Replacements in a nanobody designed against the flavin reductase RutF

The target is the NADH-FMN oxidoreductase RutF (DIM6/NTAB family) from Actinomycetes, or possibly one domain of it: MAIPPAEFTRAMARVPGPVTVVTTIDAAGQRWGFTASSFSSLSLSPPLVLICLDKAASTYEAFATTDRFMINVLRREQSAIALRFARSGVDRFADGDVVPLERGLPGIPEALVRVACSLHQVLDGGDHSILIGRVEATHVGDGAPLIYCDRGFQRLSEDAPQPLQGVGSGSEGRSLALFRSRR

The starting binder is a nanobody of 122 residues: QWQLVESGGGLVQAGGSLRLSCTASGFTISTYSLGWYRQTAGNEREWVAAISEDGGANYADSVKGRFTISRDNAKNTVYLQMNSLKPEDTAVYYCAAKTAEGSFGNRGFDYWGQGTPVTVSS

Predicted complex (target, then binder):
């Protein structure tokens, strides 16, 4: 009936996610940030995204009460930044690689994507909250994403992306073959 | 080898109080976020409370105002003070430690104690 915690985490470990660093600055000018792999788009109209916020995290109160934040989607070369923002007991901002960017929010200049948000809503999700942001500005950089899968950092395959578009009539095998060859 | 061991459970009348303890060995809790969960037979484990390494505490709505989580890093121990207990609080209570902060940790390792039973009689 009830799923054991270890069974749940084993299954979730197999699901790849983008590695992000979520950043904000509070009214006192203190910067806050945490690493997360739960980032998702939510809505186009209005433009919304979400990220899950651990209620056990030292950053919880800062993000649960902030009116704005940045989601920094990391490039495959940025695993060291991801690890730094996942550690407790260190100055996450000591390296000088997070600076004011879109809307004056702390941001990572070399990130693959920056998504600057105003707070839309905080929803309860058990031991996490869902932080929903309204997208106010974006920046799209060059490079390939950093992925978290199988409890480690991963990279996308170097193979070219396959088109999702279909093929002509009577040639379903070519379209199907493309999808099958990716499996 | 790391271990989390809960104690302080037992039988108590409705309206009463209990204090649960969870002591870690094999690692130091000072850099970990810690939490309490509870489980009744046949049901999913339910989050109850969590405390960050800095001492920030958060609670499930069902226990707010009645339960208090605290930590004593010098004793390598986390506590759950449970007041105004109700029969609905009857469960096995588990201590847990998180290996990663924030939502990143849903993809990391979670550590659990063996549990301590609490029974609240009406």
């Amino acid at each position: 009936m009830a799923i054991p915690p270890a069974e749940f985490t084993r299954a979730m470990a197999r699901v790849p996610g983008p590695v992000t660093v979520v950043t904000t600055i509070d009214a006192a000018g203190q910067r806050w940030g945490f690493t997360a792999s739960s980032f998702s788009s939510l809505s186009l109209s209005p433009p919304l995204v979400l990220i899950c916020l651990d209620k056990a995290a030292s950053t919880y109160e800062a993000f649960a009460t902030t009116d704005r934040f940045m989601i920094n989607v990391l490039r495959r070369e940025q695993s060291a930044i991801a690890l730094r923002f996942a550690r407790s007991g260190v100055d996450r901002f000591a390296d000088g690689d997070v600076v004011p960017l879109e809307r004056g929010l702390p941001g990572i200049p070399e990130a693959l994507v920056r998504v600057a948000c105003s707070l839309h809503q905080v929803l309860d999700g058990g031991d996490h909250s869902i932080l929903i942001g309204r997208v106010e500005a974006t920046h799209v950089g060059d490079g390939a994403p950093l992925i978290y899968c199988d409890r480690g950092f991963q990279r996308l395959s170097e193979d070219a992306p396959q088109p999702l578009q279909g093929v002509g009539s009577g040639s379903e095998g070519r379209s199907l073959a493309l999808f099958r060859s990716r499996r | 080898q790391w271990q989390l061991v809960e104690s302080g459970g037992g039988l108590v009348q409705a309206g009463g109080s209990l204090r649960l303890s969870c002591t870690a060995s094999g690692f130091t809790i000072s850099t970990y976020s810690l939490g309490w969960y509870r489980q009744t037979a046949g049901n999913e484990r339910e989050w109850v409370a969590a405390i960050s390494e800095d001492g920030g505490a958060n609670y499930a709505d069902s226990v707010k105002g009645r339960f208090t989580i605290s930590r004593d890093n010098a004793k390598n121990t986390v506590y759950l003070q449970m007041n105004s207990l109700k029969p609905e609080d009857t469960a096995v209570y588990y201590c847990a430690a998180k290996t990663a902060e924030g939502s990143f940790g849903n993809r990391g390792f979670d550590y659990w104690g063996q549990g301590t039973p609490v029974t609240v009689s009406s």

The site combines a target loop spanning Lys55 to Ser58, a second loop around Ser88, a strand bearing Thr35 and Ala36, and the N-terminal helix. The binder's CDR1 and CDR2 meet the first loop, and CDR2 also reaches the second. CDR3 contacts target Thr35, His128 and Tyr148, while the framework rests against target Pro5 and Asp127. Numbering is sequential along each chain and follows no antibody scheme.

All structures and outcomes are computed: each effect is judged by how a structure prediction rates the interface, with nothing measured in the laboratory. Each design is made from, and compared with, the best one so far, called the incumbent. Replacements always refer to the binder.

Design 1 makes the CDR3 replacement R107H and is favored by the calculation. Arg107 hydrogen-bonds to the backbone of target Val15 and lies against Tyr148, whereas the histidine only brushes target Thr9 and Met12. Meanwhile, the backbone of binder Phe104 gains a hydrogen bond to target Ser37, so the shorter side chain may help by letting the loop settle. His107 is carried forward.

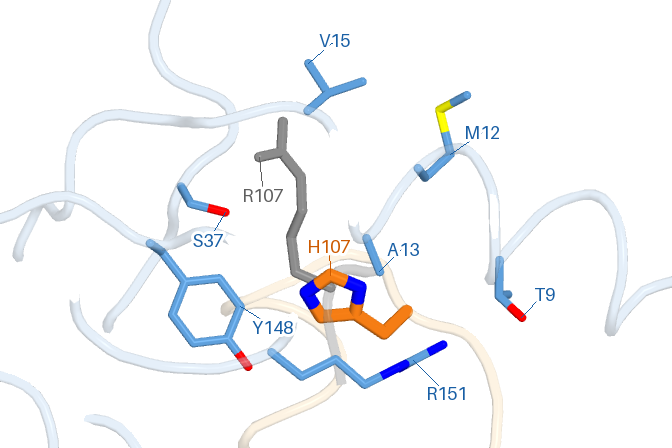
R107H near target Thr9, Met12, Val15 and Tyr148, with the old side chain in gray, the new one in orange and target residues in blue. Throughout, dashed lines are the polar contacts of just the one model drawn; the discussion ignores those that don't recur across predictions.

Design 2, S52D in CDR2, is strongly disfavored. Ser52 sits against target Ser58, and with aspartate the complex can no longer be modelled reliably. There are no new contacts to interpret, but a larger, charged group plausibly lacks the room or the water it needs so close to the target loop.

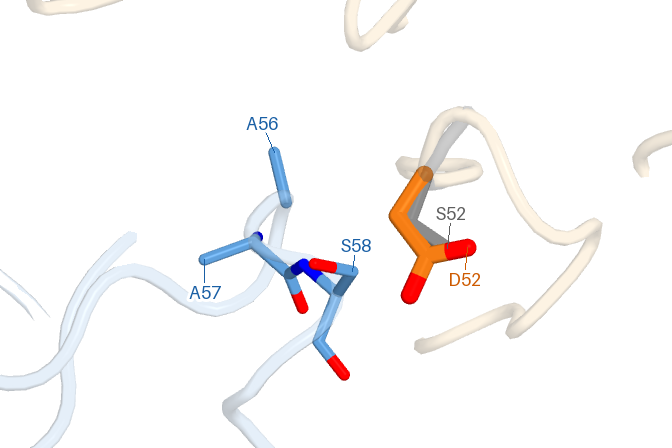
S52D superimposed on the earlier design's pose, beside target Ala56, Ala57 and Ser58.

Design 3 introduces A100L in CDR3, and the calculation disfavors it. Like alanine, leucine only grazes target Ala86. Binder Glu101 gains contacts with target Ala57 and Ser58, but binder Asp54 leaves that serine and Phe104 loses its backbone bond to target Ser37. The added bulk seems to rearrange the loops without finding a hydrophobic partner.

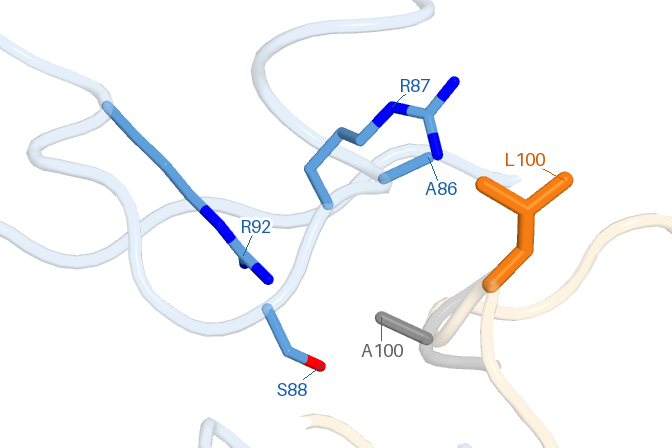
A100L with target Ala86, Arg87, Ser88 and Arg92.

Design 4 carries S103D in CDR3 and comes out about level with the incumbent. Ser103 has only marginal contact with target Thr35 and Asp54. The aspartate hydrogen-bonds to target His128 but brings its negative charge near target Asp54, and the binder's own Asp54 loses contact with target Ser58. Gain and cost may cancel, and serine stays.

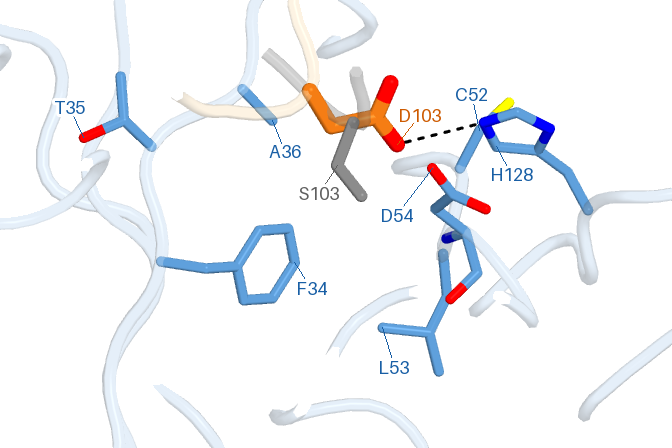
S103D among target Thr35, Cys52, Asp54 and His128.

Design 5 combines S33N, S52T, E101D and N106Q, spanning all three CDRs, and is heavily disfavored by the calculation. In the incumbent, Ser33 touches target Ala56 and bonds to its backbone, Ser52 meets target Ser58, and Glu101 and Asn106 make little or no contact. The variant has no dependable predicted placement. Crowding at the two serine positions is a reasonable suspicion, although no single replacement can be blamed.

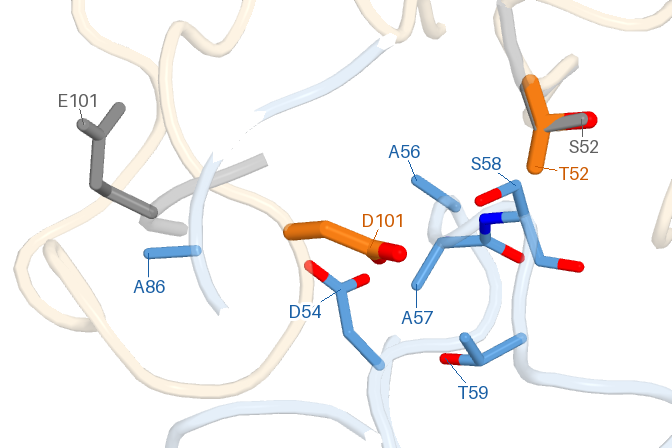
E101D and S52T superimposed on the earlier design's pose, with target Ala56, Ala57, Ser58 and Ala86.

In design 6, the CDR3 replacement F104I is favored. Isoleucine keeps the phenylalanine's contacts with target Thr35, Tyr148 and Phe153, adds Ala86, and forms a backbone-to-backbone hydrogen bond with Ser37. Binder Glu101 also pairs its backbone with that of target Ala86, and binder Asn106 now rests on and bonds to target His128. A compact, branched hydrophobe apparently fills this patch while letting the main chain approach more closely. This design becomes the incumbent.

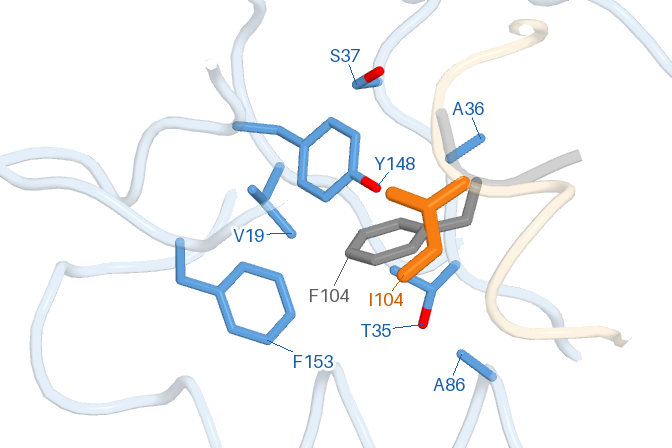
F104I with target Thr35, Ser37, Ala86, Tyr148 and Phe153.

Design 7, N106H, makes no appreciable difference. The asparagine's hydrogen bond to target His128 gives way to histidine packing against target Ser38, Cys52 and His128. Binder His107 also loses a bond that it makes to the backbone of target Met12 in the incumbent. Broader packing may offset the lost bonds, and Asn106 is retained.

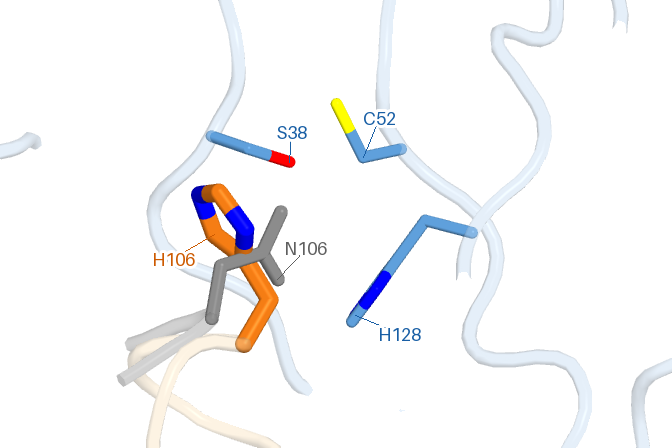
N106H beside target Ser38, Cys52 and His128.

Design 8 places G108P in CDR3, and the calculation disfavors it by a wide margin. Gly108 has no persistent target contact, and proline only skims target Thr9 and Asp127. Its neighbors suffer, however: Asn106 stops packing against target His128, and His107 loses its bond to target Met12. Proline restricts the backbone, so the loop probably needs a conformation that glycine adopts more easily.

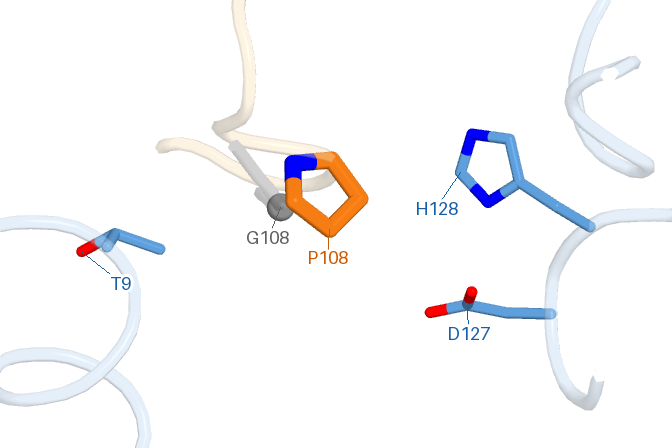
G108P near target Thr9, Asp127 and His128.

Design 9 joins S33A in CDR1 with G102S, S103L and N106L in CDR3, and is disfavored. Ala33 still touches target Ala56 but lacks the serine's hydrogen bond, and position 102 remains out of contact. Leu103 trades a hydrogen bond to target Asp54 for packing against Asp54 and Ala57. Leu106 gives up the bond to target His128 and keeps only glancing contacts, while His107 disengages from target Met12. The combined loss of polar contacts may be responsible, but the individual effects cannot be separated.

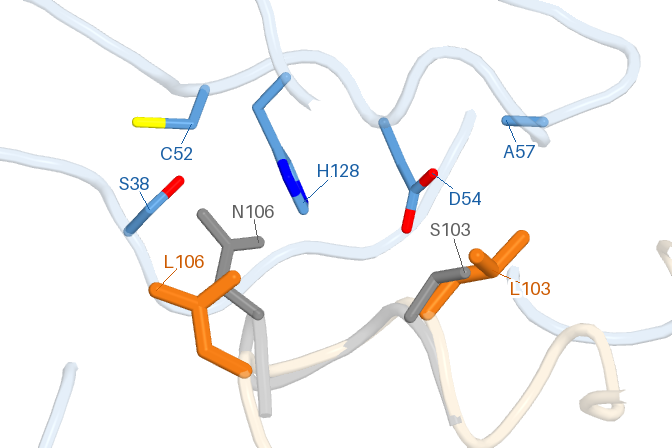
N106L and S103L with target Cys52, Asp54, Ala57 and His128.

With N106S, design 10 is neither favored nor disfavored. Ser106 no longer lies against target His128 as asparagine does, but bonds to it through the binder's backbone. Binder His107 gains contact with target Phe8 and loses its bond to Met12. Position 106 thus appears to accept polar side chains of different sizes. The incumbent stands.

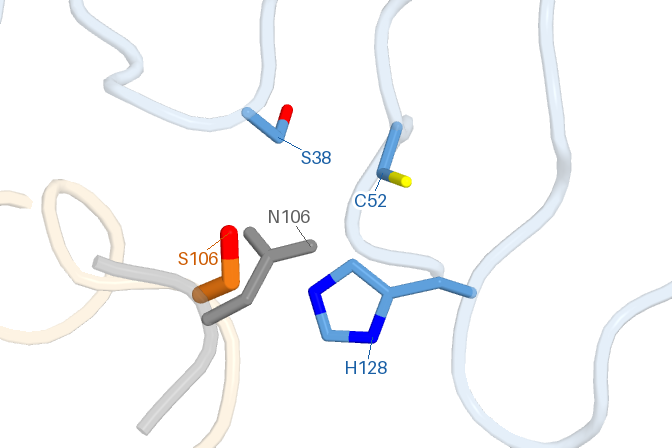
N106S beside target Ser38, Cys52 and His128.

Design 11 brings together S52N and N58G in CDR2 with N106L and G108Q in CDR3, a set that the calculation strongly disfavors. Gly58 forfeits the asparagine's bond to the backbone of target Lys55 and its contact with Tyr60. Asn52 bonds to the backbone of target Ala56, where serine had rested on Ala57 and Ser58. Leu106 touches target Cys52 and His128 without a hydrogen bond, and Gln108 reaches target Ala13. The binder shifts, and its Ser33 and Ala50 both leave target Ala56. The new contacts seem not to repay this disturbance, whichever replacement causes it.

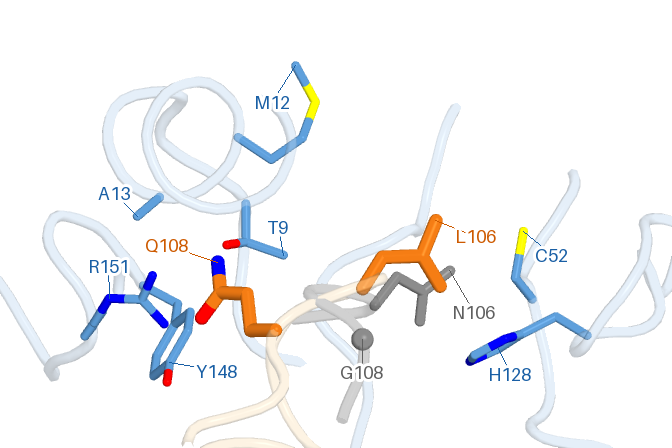
N106L and G108Q with target Met12, Ala13, Cys52 and His128.

Design 12 comprises S33A in CDR1, E53V and N58Q in CDR2, and A100E in CDR3, and is favored by the calculation. Where Ala100 simply rests on target Arg87, glutamate forms a salt bridge with target Arg92 and hydrogen bonds to Ser58 and Ser88, linking the two target loops. Gln58 exchanges the bond to the backbone of target Lys55 for one to Glu61 while lying against Lys55 and Tyr60. Ala33 and Val53 lose hydrogen bonds but stay against target Ala56 and Ser88, respectively. Glu100 is a chemically appealing explanation, though no design isolates it. All four replacements are carried forward.

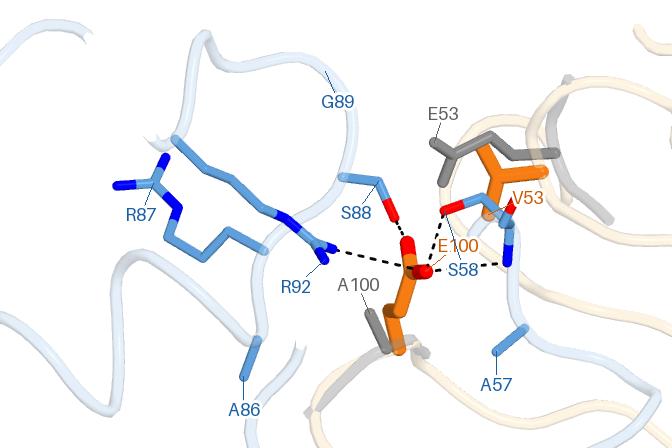
A100E and E53V with target Ser58, Arg87, Ser88 and Arg92.

Design 13 adds Q58R in CDR2 and T99D, G108P and D110G in CDR3, and the combination is disfavored. Arg58 bonds to the backbone of target Lys55 and Ala57 instead of to Glu61, and position 99 stays out of contact. Gly110 removes a salt bridge to target Arg151. Pro108 touches target Thr9 and, as in design 8, binder His107 loses its bond to target Met12. Binder Ser103 also loses its bond to target Asp54. The proline and the missing salt bridge are both plausible contributors.

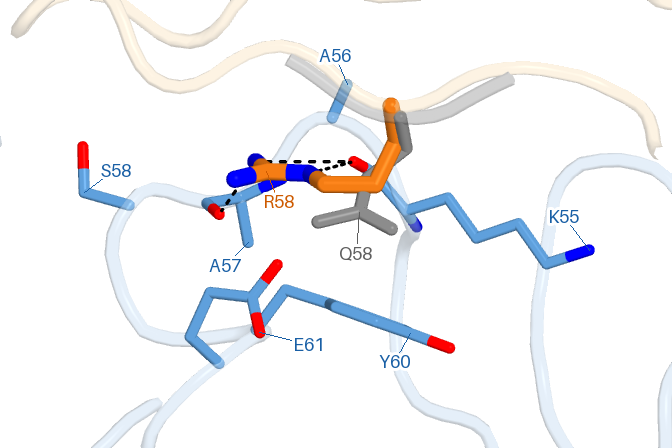
Q58R with target Lys55, Ala57, Tyr60 and Glu61.

In design 14, A50I in CDR2 accompanies K98R, E100V and I104M in CDR3, and the calculation disfavors the result sharply. Val100 loses the glutamate's entire polar network. Met104 stays on the hydrophobic patch but lacks the isoleucine's contact with target Ala86 and its main-chain pairing with Ser37. Arg98 preserves the lysine's salt bridge to target Asp54. Ile50 extends from target Ala56 to Asp127, while binder Ala33, Ser52 and Asp54 lose contacts with the loop bearing target Ser58. Both crowding and lost bonds may contribute.

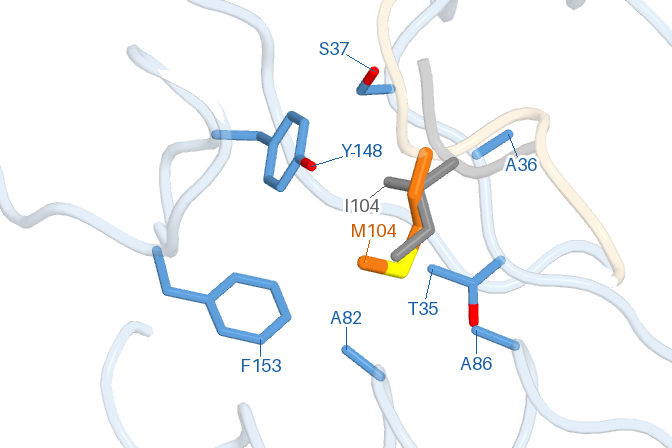
I104M with target Thr35, Ser37, Ala86, Tyr148 and Phe153.

Design 15, S103H, is rated much like the incumbent. Both side chains hydrogen-bond to target Asp54, with the packing moving from that residue to target Ala56 and Ala57. The position appears to have room for a larger polar group without benefiting from it, and Ser103 is kept.

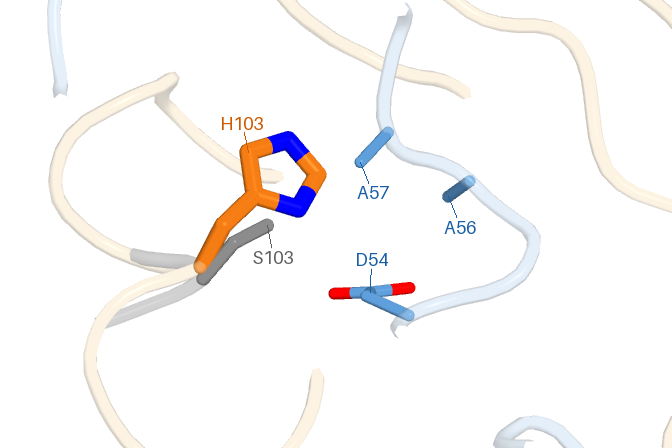
S103H beside target Asp54, Ala56 and Ala57.

Design 16 makes the replacement H107F, and the calculation shows no clear preference. Phenylalanine keeps the histidine's contacts with target Thr9, Met12 and Ala13 and adds Tyr148 and Arg151, but the hydrogen bond to the Met12 backbone disappears. Extra nonpolar contact may balance that loss. His107 remains.

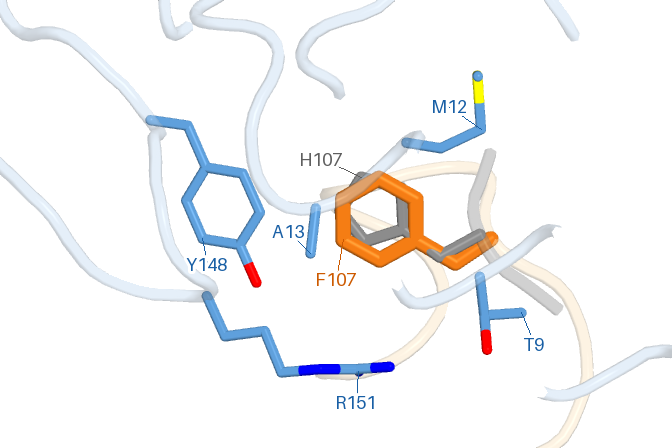
H107F with target Thr9, Met12, Ala13, Tyr148 and Arg151.

Design 17, L34F in CDR1, leaves the prediction essentially unchanged. Leu34 has no lasting contact with the target, and phenylalanine scarcely reaches target Ala56. This side chain usually points into the nanobody core, which would explain its limited influence on the interface. The replacement is not adopted.

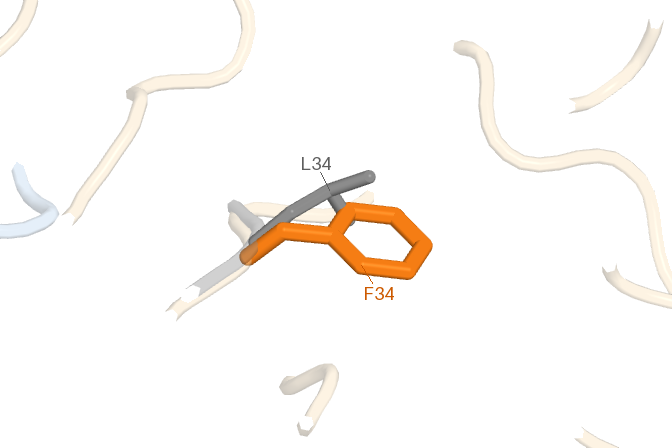
L34F, with no target residue near enough to be drawn.

The best design overall is design 12, which the calculation strongly favors over the start and whose interface is predicted with confidence. It carries S33A, E53V, N58Q, A100E, F104I and R107H: QWQLVESGGGLVQAGGSLRLSCTASGFTISTYALGWYRQTAGNEREWVAAISVDGGAQYADSVKGRFTISRDNAKNTVYLQMNSLKPEDTAVYYCAAKTEEGSIGNHGFDYWGQGTPVTVSS

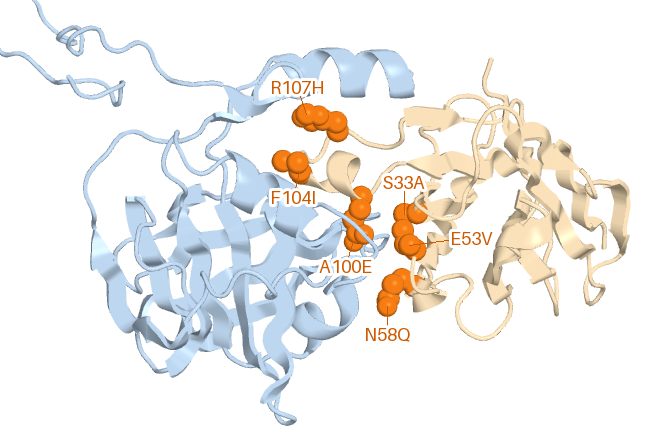
The whole final complex, with the target in pale blue, the binder in pale orange and side chains that differ from the start as orange spheres.

Against this target, the predictions favor a CDR3 that brings its backbone close to target Ser37 and Ala86. The clearest preferences are for isoleucine over phenylalanine at binder position 104, against target Thr35 and Tyr148, and for histidine over arginine at 107, where phenylalanine serves about equally well along the N-terminal helix. The best model also matches charges, pairing binder Lys98, Glu100 and Asp110 with target Asp54, Arg92 and Arg151, respectively, although none of these pairs is tested alone. Small residues at binder positions 33, 50 and 52 cradle target Ala56 and Ser58, and Gln58 reaches target Tyr60 and Glu61. The framework contacts of binder Tyr37, Glu44, Arg45, Trp47 and Trp112 complete the interface but are never varied. Binder positions 103 and 106 tolerate several polar side chains.

The predictions argue against aspartate at binder position 52, leucine at 100 and proline in place of Gly108. With less certainty, because the evidence comes from combined replacements, they also discourage other enlargements at 50 and 52, valine at 100, leucine at 103 or 106, and glycine at 58 or 110.